# Side-chain substitutions in an antibody Fv modelled against a nitrate reductase

The target is a nitrate reductase from Alphaproteobacteria, of which the sequence used here may be a single domain. The site combines a helical stretch near the N-terminus, with its following loop, and an acidic stretch near the C-terminus.

Target: MKNLFARRAAPGRAAEVKAWVIQHLALTDDDLVTVAELACHEPGCPPVETVVTVHGSDGSRRTWCVHRALADIDEGDVTTALSGD

Starting Fv: VH: DVQLQESGPSLVKPSQTLSLTCSVTGDSVKLGFWSWIRKFPGNRLEYMGYVLSDGSTFYNPSLKSRISITRDTSKNQYYLDLNSVTTEDTATYYCANLMKGYWGQGTLVTVSA VL: DIVLTQSPATLSVTPGNSVSLSCRASQSVRNNLHWYQQKSHESPRLLIKFATTRLSGIPSRFSGSGSGTDFTLSINSVETEDFGMYFCQQSSSSPYTFGGGTKLEIK

Computed backbone of the complex, before any changes:
Amino acid sequence: MKNLFARRAAPGRAAEVKAWVIQHLALTDDDLVTVAELACHEPGCPPVETVVTVHGSDGSRRTWCVHRALADIDEGDVTTALSGD
Amino acid sequence: DVQLQESGPSLVKPSQTLSLTCSVTGDSVKLGFWSWIRKFPGNRLEYMGYVLSDGSTFYNPSLKSRISITRDTSKNQYYLDLNSVTTEDTATYYCANLMKGYWGQGTLVTVSA
Amino acid sequence: DIVLTQSPATLSVTPGNSVSLSCRASQSVRNNLHWYQQKSHESPRLLIKFATTRLSGIPSRFSGSGSGTDFTLSINSVETEDFGMYFCQQSSSSPYTFGGGTKLEIK
């Protein structure tokens, strides 16, 4: 995937988000977590938001949007987003 | 039931490398967020660093040139190496998964000439 | 680094009375503040995550409050098994840091 215009995440933050997701959802190494930063146009959202997608080994796909730039996201944001599912 | 157990030497000489092992049962070190923390005399706790699911690591900047955290997923273990120790590194060392609240028993390491 | 300042350093209390332990952060940690108890010769025990969420198995006499920079752990009707050290810890910004601790002891 070539996403040259995507905003760069802070070093290590994407890896932390993935680890938080894996641990919160009890995922296995057969599942794939992706983290991306996309433009957000919703009211109350910053200009970019963090989008987390889990591709389950069973073919399932789940997506969460966190109204926070990846550089600013914390453990609490991720836990809250995933618990709302 | 999840258990974490530290192992390694209790005495290390200055300038040597302190090497510790955390053995984990009941959960997989391949997944999540696995940390080393130490407690100095006087009850000060320091978060040393961690290793993540993808194998990447984060180290406290105060230790960055001296610390290495690695893992062996086939043995379900992860490791701490701290180079060039001084007497100021004397502490009780814990392995932990703080997101879930798991801690090892702790192991006292004394650095003395 | 985010500095967490706990006060008081020592708190003497008669069992049955209630206490509050303070943790102040040098900058906002939002709700990423967690409380641990550590008794002599034991490993730390997580009591409260995210400022207010009590973990399963933790007695209801423990409660947490606050956000941003000012946080409180409250223990209503202290019991004899509650004596020991209490630490706050932040996970908002690397490196994660701990407070200096409050020792809760029998009066």
């Amino acid at each position: 995937m070539k996403n040259l215009f995507a905003r760069r995440a802070a070093p290590g933050r994407a890896a932390e988000v993935k680890a938080w997701v894996i641990q919160h959802l009890a995922l296995t190494d057969d599942d794939l977590v992706t983290v991306a930063e996309l433009a957000c146009h919703e009211p109350g959202c910053p200009p970019v938001e963090t989008v987390v997608t889990v591709h389950g080994s069973d073919g399932s796909r789940r997506t969460w949007c966190v109204h926070r730039a990846l550089a600013d996201i914390d453990e609490g944001d991720v836990t809250t987003a995933l618990s709302g599912d | 039931d999840v258990q974490l157990q530290e192992s390694g030497p209790s005495l290390v000489k200055p300038s040597q490398t302190l090497s510790l092992t955390c053995s984990v049962t009941g959960d997989s070190v391949k997944l999540g967020f696995w940390s080393w923390i130490r407690k100095f005399p006087g009850n000060r706790l320091e978060y040393m660093g961690y290793v993540l699911s993808d194998g990447s690591t984060f180290y406290n900047p105060s230790l960055k040139s001296r610390i290495s955290i690695t893992r062996d997923t086939s043995k379900n273990q992860y490791y701490l190496d701290l180079n060039s120790v001084t007497t100021e590194d004397t502490a009780t060392y814990y392995c932990a998964n703080l997101m879930k609240g798991y801690w090892g028993q702790g192991t006292l390491v004394t650095v003395s000439a | 680094d985010i500095v967490l300042t706990q006060s008081p350093a020592t708190l003497s209390v008669t069992p049955g009375n209630s206490v509050s332990l303070s943790c102040r952060a040098s900058q906002s940690v939002r709700n990423n503040l967690h409380w641990y108890q550590q008794k002599s010769h034991e490993s730390p025990r997580l009591l409260i995550k995210f400022a207010t969420t009590r973990l399963s198995g933790i007695p209801s006499r423990f409660s947490g409050s606050g956000s941003g920079t000012d946080f409180t752990l409250s223990i209503n009707s202290v019991e004899t098994e509650d004596f020991g050290m209490y630490f706050c810890q932040q996970s908002s910004s690397s490196p994660y840091t701990f407070g200096g601790g409050t020792k809760l002891e029998i009066k």

All structures are computed, and every stated effect on binding rests on a calculated interface score rather than an experiment. Binder residues carry H: (heavy chain) or L: (light chain), while target residues have no prefix. Numbering is sequential along each chain and follows no antibody scheme.

Initially, the heavy chain lies along the target from G12 to D29, and the light chain mainly faces D74 to T79. Each round applies several substitutions to the template, the best design so far, and is judged against it.

## Round 1: H:L31R + H:S56R

This pair ranks far worse. In the template, H:L31 of CDR-H1 rests against I22 and T28, and H:S56 of CDR-H2 grazes A15. The variant cannot be placed reliably on the target. Long, charged arginines may be ill suited to these uncharged contacts, and the template stands.

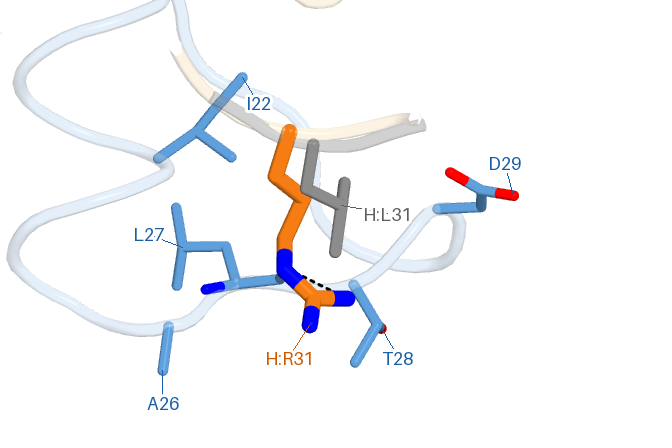
H:L31R near I22, T28 and D29, with the old side chain in gray, the new one in orange and target residues in blue. Each close-up shows one of several predicted models, with close polar atoms joined by dashes; the description keeps to bonds found in a majority of the models.

## Round 2: H:L52Y + L:S92N

These substitutions are predicted to diminish binding greatly. H:L52 of CDR-H2 lies against A15, E16 and A19, whereas L:S92 of CDR-L3 has no stable partner. No dependable complex emerges. A tyrosine ring may be too bulky for the helix face that leucine covers, though the asparagine could also contribute.

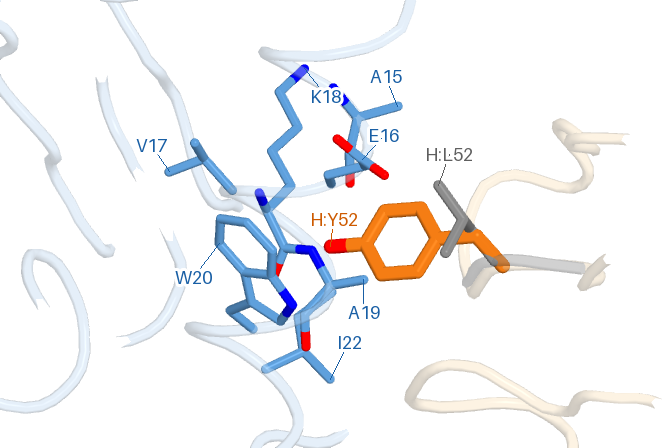
H:L52Y laid onto the earlier design's pose, near A15, E16 and A19.

## Round 3: H:Y50R + H:M99Q + L:S92H

The variant ranks better and becomes the template. In CDR-H2, the hydrogen bond from H:Y50 to E16 becomes a salt bridge from arginine, with packing retained. L:H92 forms a hydrogen bond to D74, which serine did not engage, and L:R30 gains one to the D72 backbone. In CDR-H3, H:M99 packed against W20, Q23 and H24, but glutamine only brushes W20, Q23 and E75. Better pairing with the target's carboxylates plausibly outweighs the lost packing.

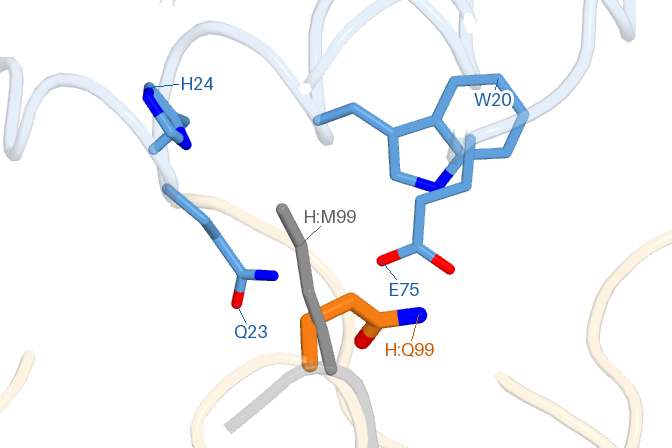
H:M99Q with W20, Q23, H24 and E75.

## Round 4: H:L31F + L:F50W + L:S91L

This combination is a much poorer predicted binder, and its position on the target is uncertain. In the template, H:L31 contacts I22, T28 and D29, L:F50 of CDR-L2 covers E75, G76 and T79, and L:S91 of CDR-L3 hydrogen-bonds to E75. Every replacement is larger, so crowding is possible, and leucine cannot supply the serine's hydrogen bond.

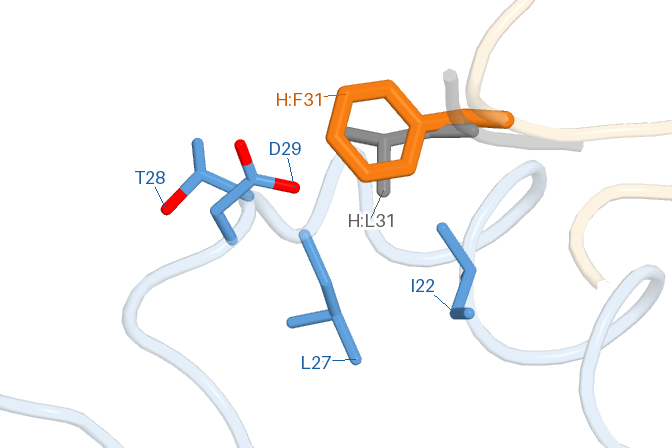
H:L31F with I22, L27, T28 and D29.

## Round 5: H:G32Q + L:F50Y

The pair underperforms severely in silico, yielding no trustworthy complex. H:G32 of CDR-H1 only skims A19, I22 and Q23, and a long polar glutamine may fit poorly there. Tyrosine adds a hydroxyl to the ring covering E75, G76 and T79, where it might lack room or a partner. Either could be responsible.

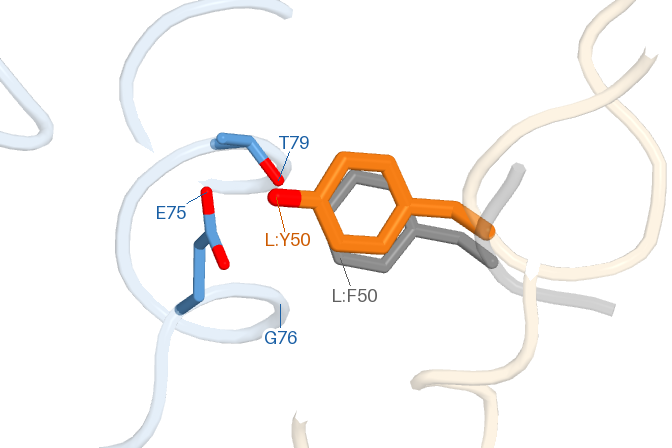
L:F50Y with E75, G76 and T79.

## Round 6: H:L52E + L:R30H

By the score, this variant is far inferior. L:R30 of CDR-L1 forms salt bridges with D74 and D77 and bonds to the D72 backbone, despite lying against the like-charged R68. Histidine is shorter and mostly neutral. Meanwhile, glutamate replaces the leucine that touches A15 and E16, putting acid beside acid. Both changes look electrostatically unfavorable, although no reliable model is available to confirm this.

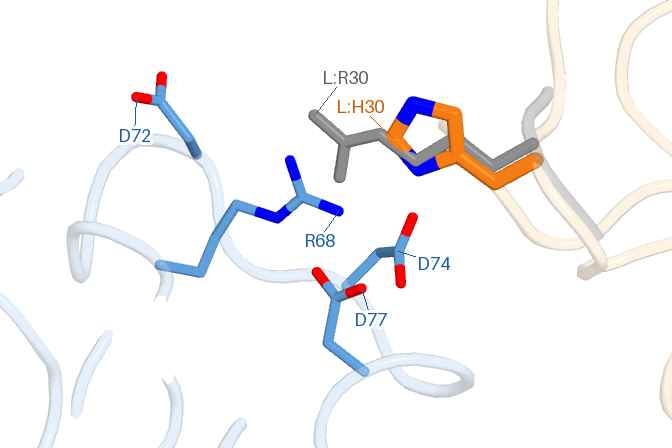
L:R30H with R68, D72, D74 and D77.

## Round 7: H:G32V + L:S91A

These substitutions are predicted to boost binding and are carried forward. Where glycine made only glancing contact, H:V32 packs against A19, I22 and Q23, and its backbone hydrogen-bonds to Q23. H:L52 also picks up A19. In exchange, H:L31 leaves I22, T28 and D29, and L:A91 lacks the serine's bond to E75. A compact hydrophobic group filling space against the helix is the likeliest source of the gain, though valine is not tested alone.

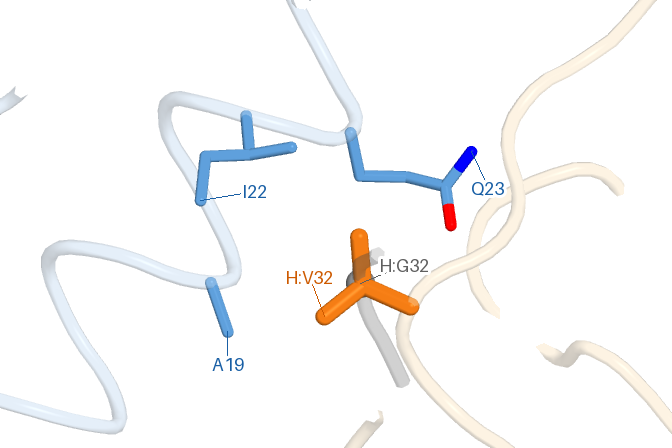
H:G32V with A19, I22 and Q23.

## Round 8: H:F33I + L:A91R

The variant outperforms the template in silico and replaces it. In CDR-H1, H:F33 packed against A19 and W20, while isoleucine contacts A19 and Q23 and bonds to Q23 through its backbone. H:L52 gains contact with A15 and E16, and H:F58 with G12, suggesting that the heavy chain sits more snugly. Unlike the unengaged alanine, L:R91 forms a salt bridge with E75, while the framework residue L:K49 loses its own. Both substitutions may contribute.

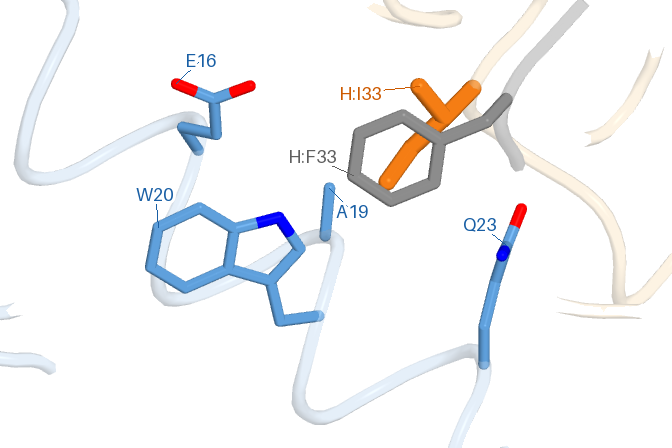
H:F33I with E16, A19, W20 and Q23.

## Round 9: L:N32R + L:H92R

This pair ranks far worse. L:N32 of CDR-L1 hydrogen-bonds to D74 and the G76 backbone, whereas arginine bridges to D74 and D77 and packs against G76. L:R92 likewise turns the histidine's hydrogen bond to D74 into a salt bridge. However, L:R30 loses its contact with R68 and its bond to the D72 backbone, and H:Q99 loses a hydrogen bond it has by now formed with E75. The added arginines probably crowd aspartates that L:R30 already serves, so more salt bridges need not mean a better interface.

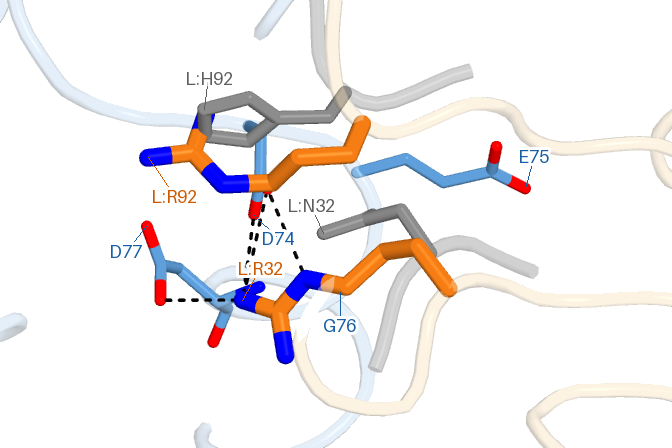
L:N32R and L:H92R with D74, E75, G76 and D77.

## Round 10: H:K30V + L:F50L + L:Y96W

The result is a poorer predicted binder. In CDR-H1, valine extends the contact of H:K30 with A26 to L27 and T28. L:L50 keeps G76 and T79 but loses the ring's contact with E75. In CDR-L3, L:Y96 grazed E16 and W20, and tryptophan grazes only E16. H:Q99 also loses its hydrogen bonds to Q23 and E75 and its packing on E75. These central losses seem to outweigh the peripheral gain.

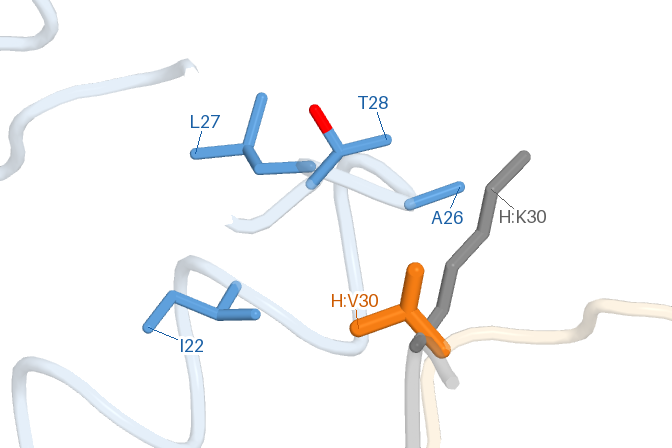
H:K30V with I22, A26, L27 and T28.

## Round 11: H:L52I + L:Y96G

Here the design is inferior by the score. Isoleucine preserves the leucine's contacts with A15, E16 and A19, and H:I33 gains W20. Glycine removes the tyrosine's light touch on E16 and W20. Farther away, L:R30 loses its salt bridge to D74, and both it and L:N32 stop packing there. The tyrosine may support the surrounding loops, but the contacts at the substituted positions do not themselves explain the decline.

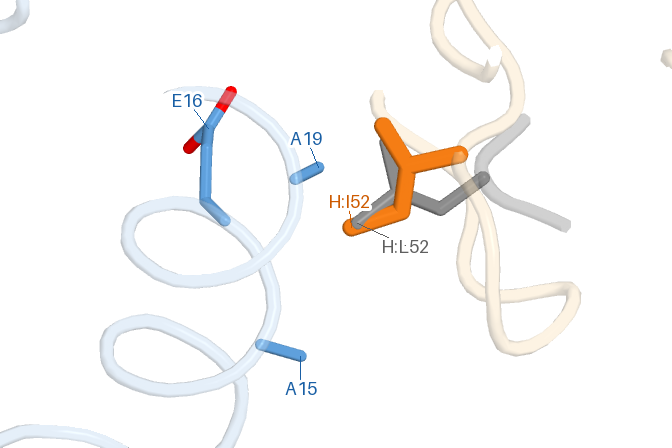
H:L52I with A15, E16 and A19.

## Round 12: H:F58M + L:F50D + L:R91M

A large loss of binding is predicted. H:F58 of CDR-H2 covers G12 and E16, while methionine merely grazes E16. L:D50 trades the ring's packing on E75, G76 and T79 for a hydrogen bond to T79, bringing negative charge to an acidic region. L:M91 cannot maintain the salt bridge to E75. H:I33 gains W20, but H:L52, H:Q99 and L:R30 each lose contact, suggesting a generally looser fit.

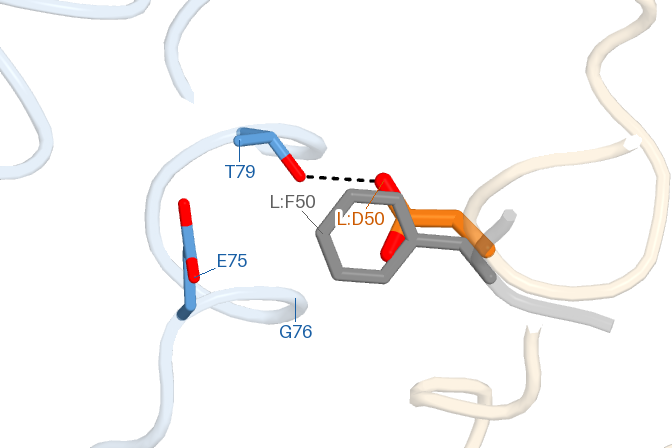
L:F50D with E75, G76 and T79.

## Round 13: H:I33Y + H:R50K + L:N32F

The variant underperforms by a wide margin and has no reliable placement. Tyrosine returns a ring to the position where isoleucine meets A19 and Q23. Phenylalanine cannot reproduce the hydrogen bonds of L:N32 to D74 and the G76 backbone. Lysine keeps the charge that pairs with E16, making the aromatic substitutions the more obvious suspects.

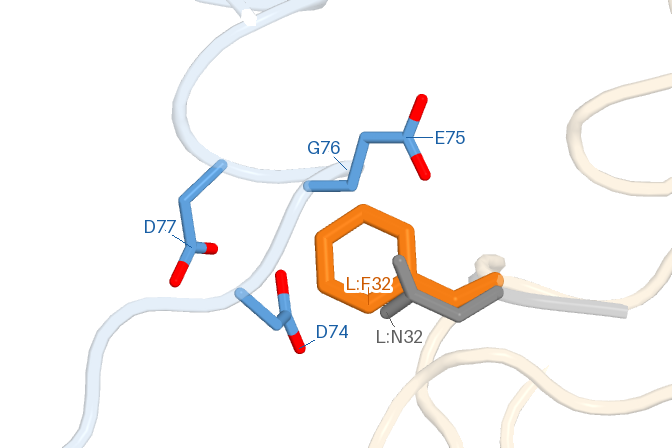
L:N32F laid onto the earlier design's pose, near D74, E75, G76 and D77.

## Round 14: H:F58Y + L:R30M

This design ranks far below the template, again without a credible complex. Methionine approaches arginine's length but can neither form salt bridges with D74 and D77 nor donate a side-chain hydrogen bond to D72. Tyrosine adds a hydroxyl to the ring lying on G12 and E16. The lost charge is a plausible cause, but it is not isolated.

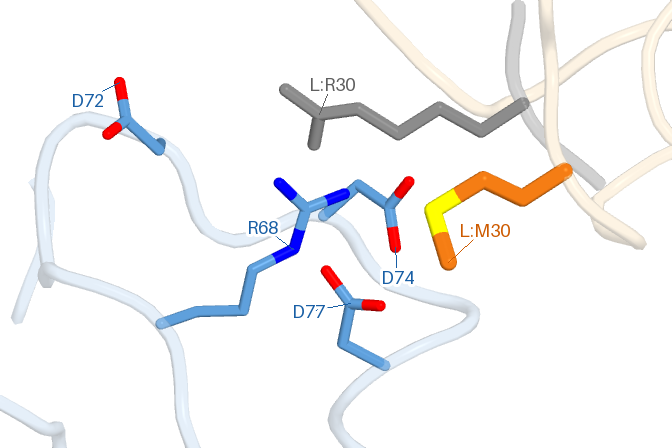
L:R30M with R68, D72, D74 and D77.

## Round 15: H:F58R + L:R30W

The pair is a far poorer predicted binder. Arginine at H:58 could in principle pair with E16, but it sacrifices the flat ring over G12. Tryptophan at L:30 puts neutral bulk where arginine engaged D74 and D77. With no reliable arrangement of the chains, these explanations remain tentative.

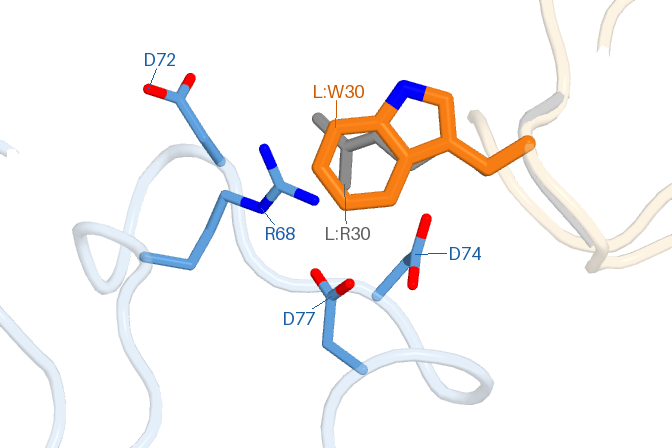
L:R30W laid onto the earlier design's pose, near R68, D72, D74 and D77.

## Round 16: H:F58Y + L:R30Q

These substitutions are predicted to diminish binding sharply. L:Q30 packs against and hydrogen-bonds to T80, abandoning the arginine's partners R68, D72, D74 and D77. H:Y58 loses G12 and only brushes E16. L:N32 loses its packing on D74 and its bond to G76, and H:Q99 its bond to Q23. The shift suggests that L:R30 holds the light chain in register, although H:F58Y, shared with round 14, could contribute to both declines.

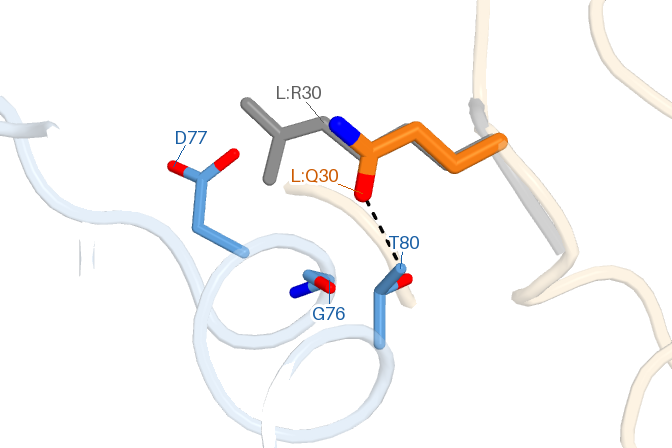
L:R30Q with the old binder laid onto the new pose, near G76, D77 and T80.

## Round 17: H:V32R + H:R50K + L:F50M

The variant is markedly inferior by the score. H:R32 retains packing on Q23 but loses the valine's contacts with A19 and I22 and its backbone hydrogen bond. H:K50 preserves the salt bridge to E16, while L:M50 keeps E75 and G76 but loses T79. H:I33, H:Q99 and L:H92 gain some packing, yet L:R30 and L:N32 loosen their hold on D74. As with glutamine in round 5, a long polar side chain seems a poor match for H:32.

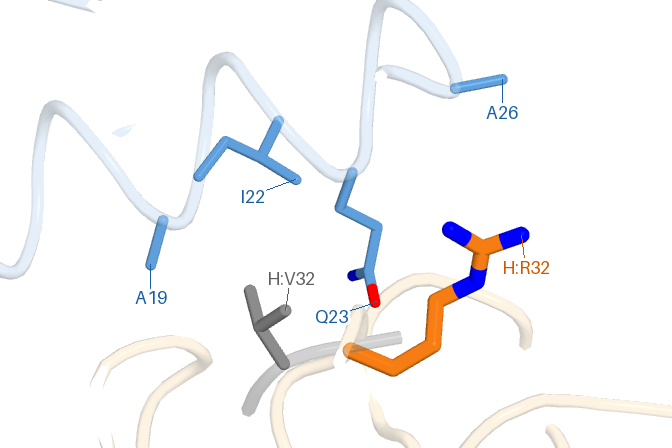
H:V32R with A19, I22, Q23 and A26.

## Round 18: H:I33L + H:R50Y

This pair ranks worse. Leucine keeps the contact with A19 and the backbone bond to Q23 but no longer packs against Q23. Restoring tyrosine at H:50 replaces the salt bridge to E16 with a hydrogen bond and packing. H:L52 loses E16, and H:F58 loses both G12 and E16. The result is consistent with arginine having helped in round 3, though the leucine may share the cost.

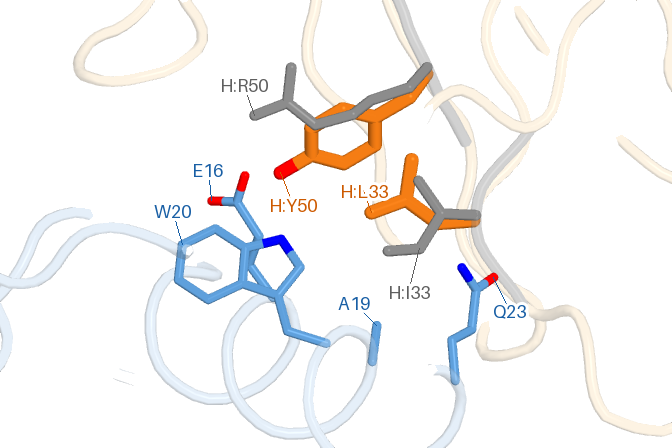
H:I33L and H:R50Y with E16, A19, W20 and Q23.

## The final design

The best design is that of round 8, which ranks far better than the start and has a confidently predicted interface. Relative to the start, it carries H:G32V + H:F33I + H:Y50R + H:M99Q + L:S91R + L:S92H.

Final Fv: VH: DVQLQESGPSLVKPSQTLSLTCSVTGDSVKLVIWSWIRKFPGNRLEYMGRVLSDGSTFYNPSLKSRISITRDTSKNQYYLDLNSVTTEDTATYYCANLQKGYWGQGTLVTVSA VL: DIVLTQSPATLSVTPGNSVSLSCRASQSVRNNLHWYQQKSHESPRLLIKFATTRLSGIPSRFSGSGSGTDFTLSINSVETEDFGMYFCQQRHSSPYTFGGGTKLEIK

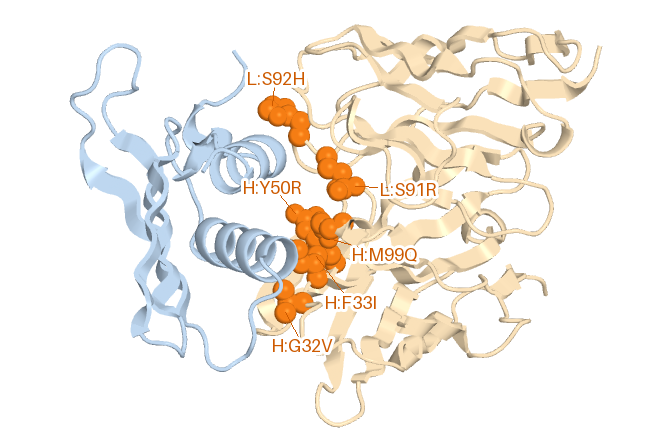
The whole final complex, with the target in pale blue, the binder in pale orange and side chains that differ from the start as orange spheres.

## What the target asks of a binder

Because substitutions always come in groups, the preferences at single positions are inferences. Along the N-terminal helix, the predictions favor compact branched hydrophobes at H:32 and H:33, against A19, I22 and Q23, with their backbones bonded to Q23. They also favor leucine at H:52, phenylalanine at H:58 over G12, and arginine at H:50 opposite E16. The amides of H:N97 and H:Q99 complete the hydrogen bonding to Q23, and H:Q99 also reaches E75.

On the acidic stretch, the predictions favor arginine at L:30 for D74 and D77 and at L:91 for E75. Smaller hydrogen-bond donors, L:N32 and L:H92, suit the remaining space around D74, while phenylalanine at L:50 covers E75, G76 and T79. Every variant replacing L:R30, L:F50, H:L52 or H:F58 ranks lower.

The predictions argue against long polar side chains at H:32, large rings at H:33 or H:52, acidic residues beside E16 or E75, and further arginines crowded around D74.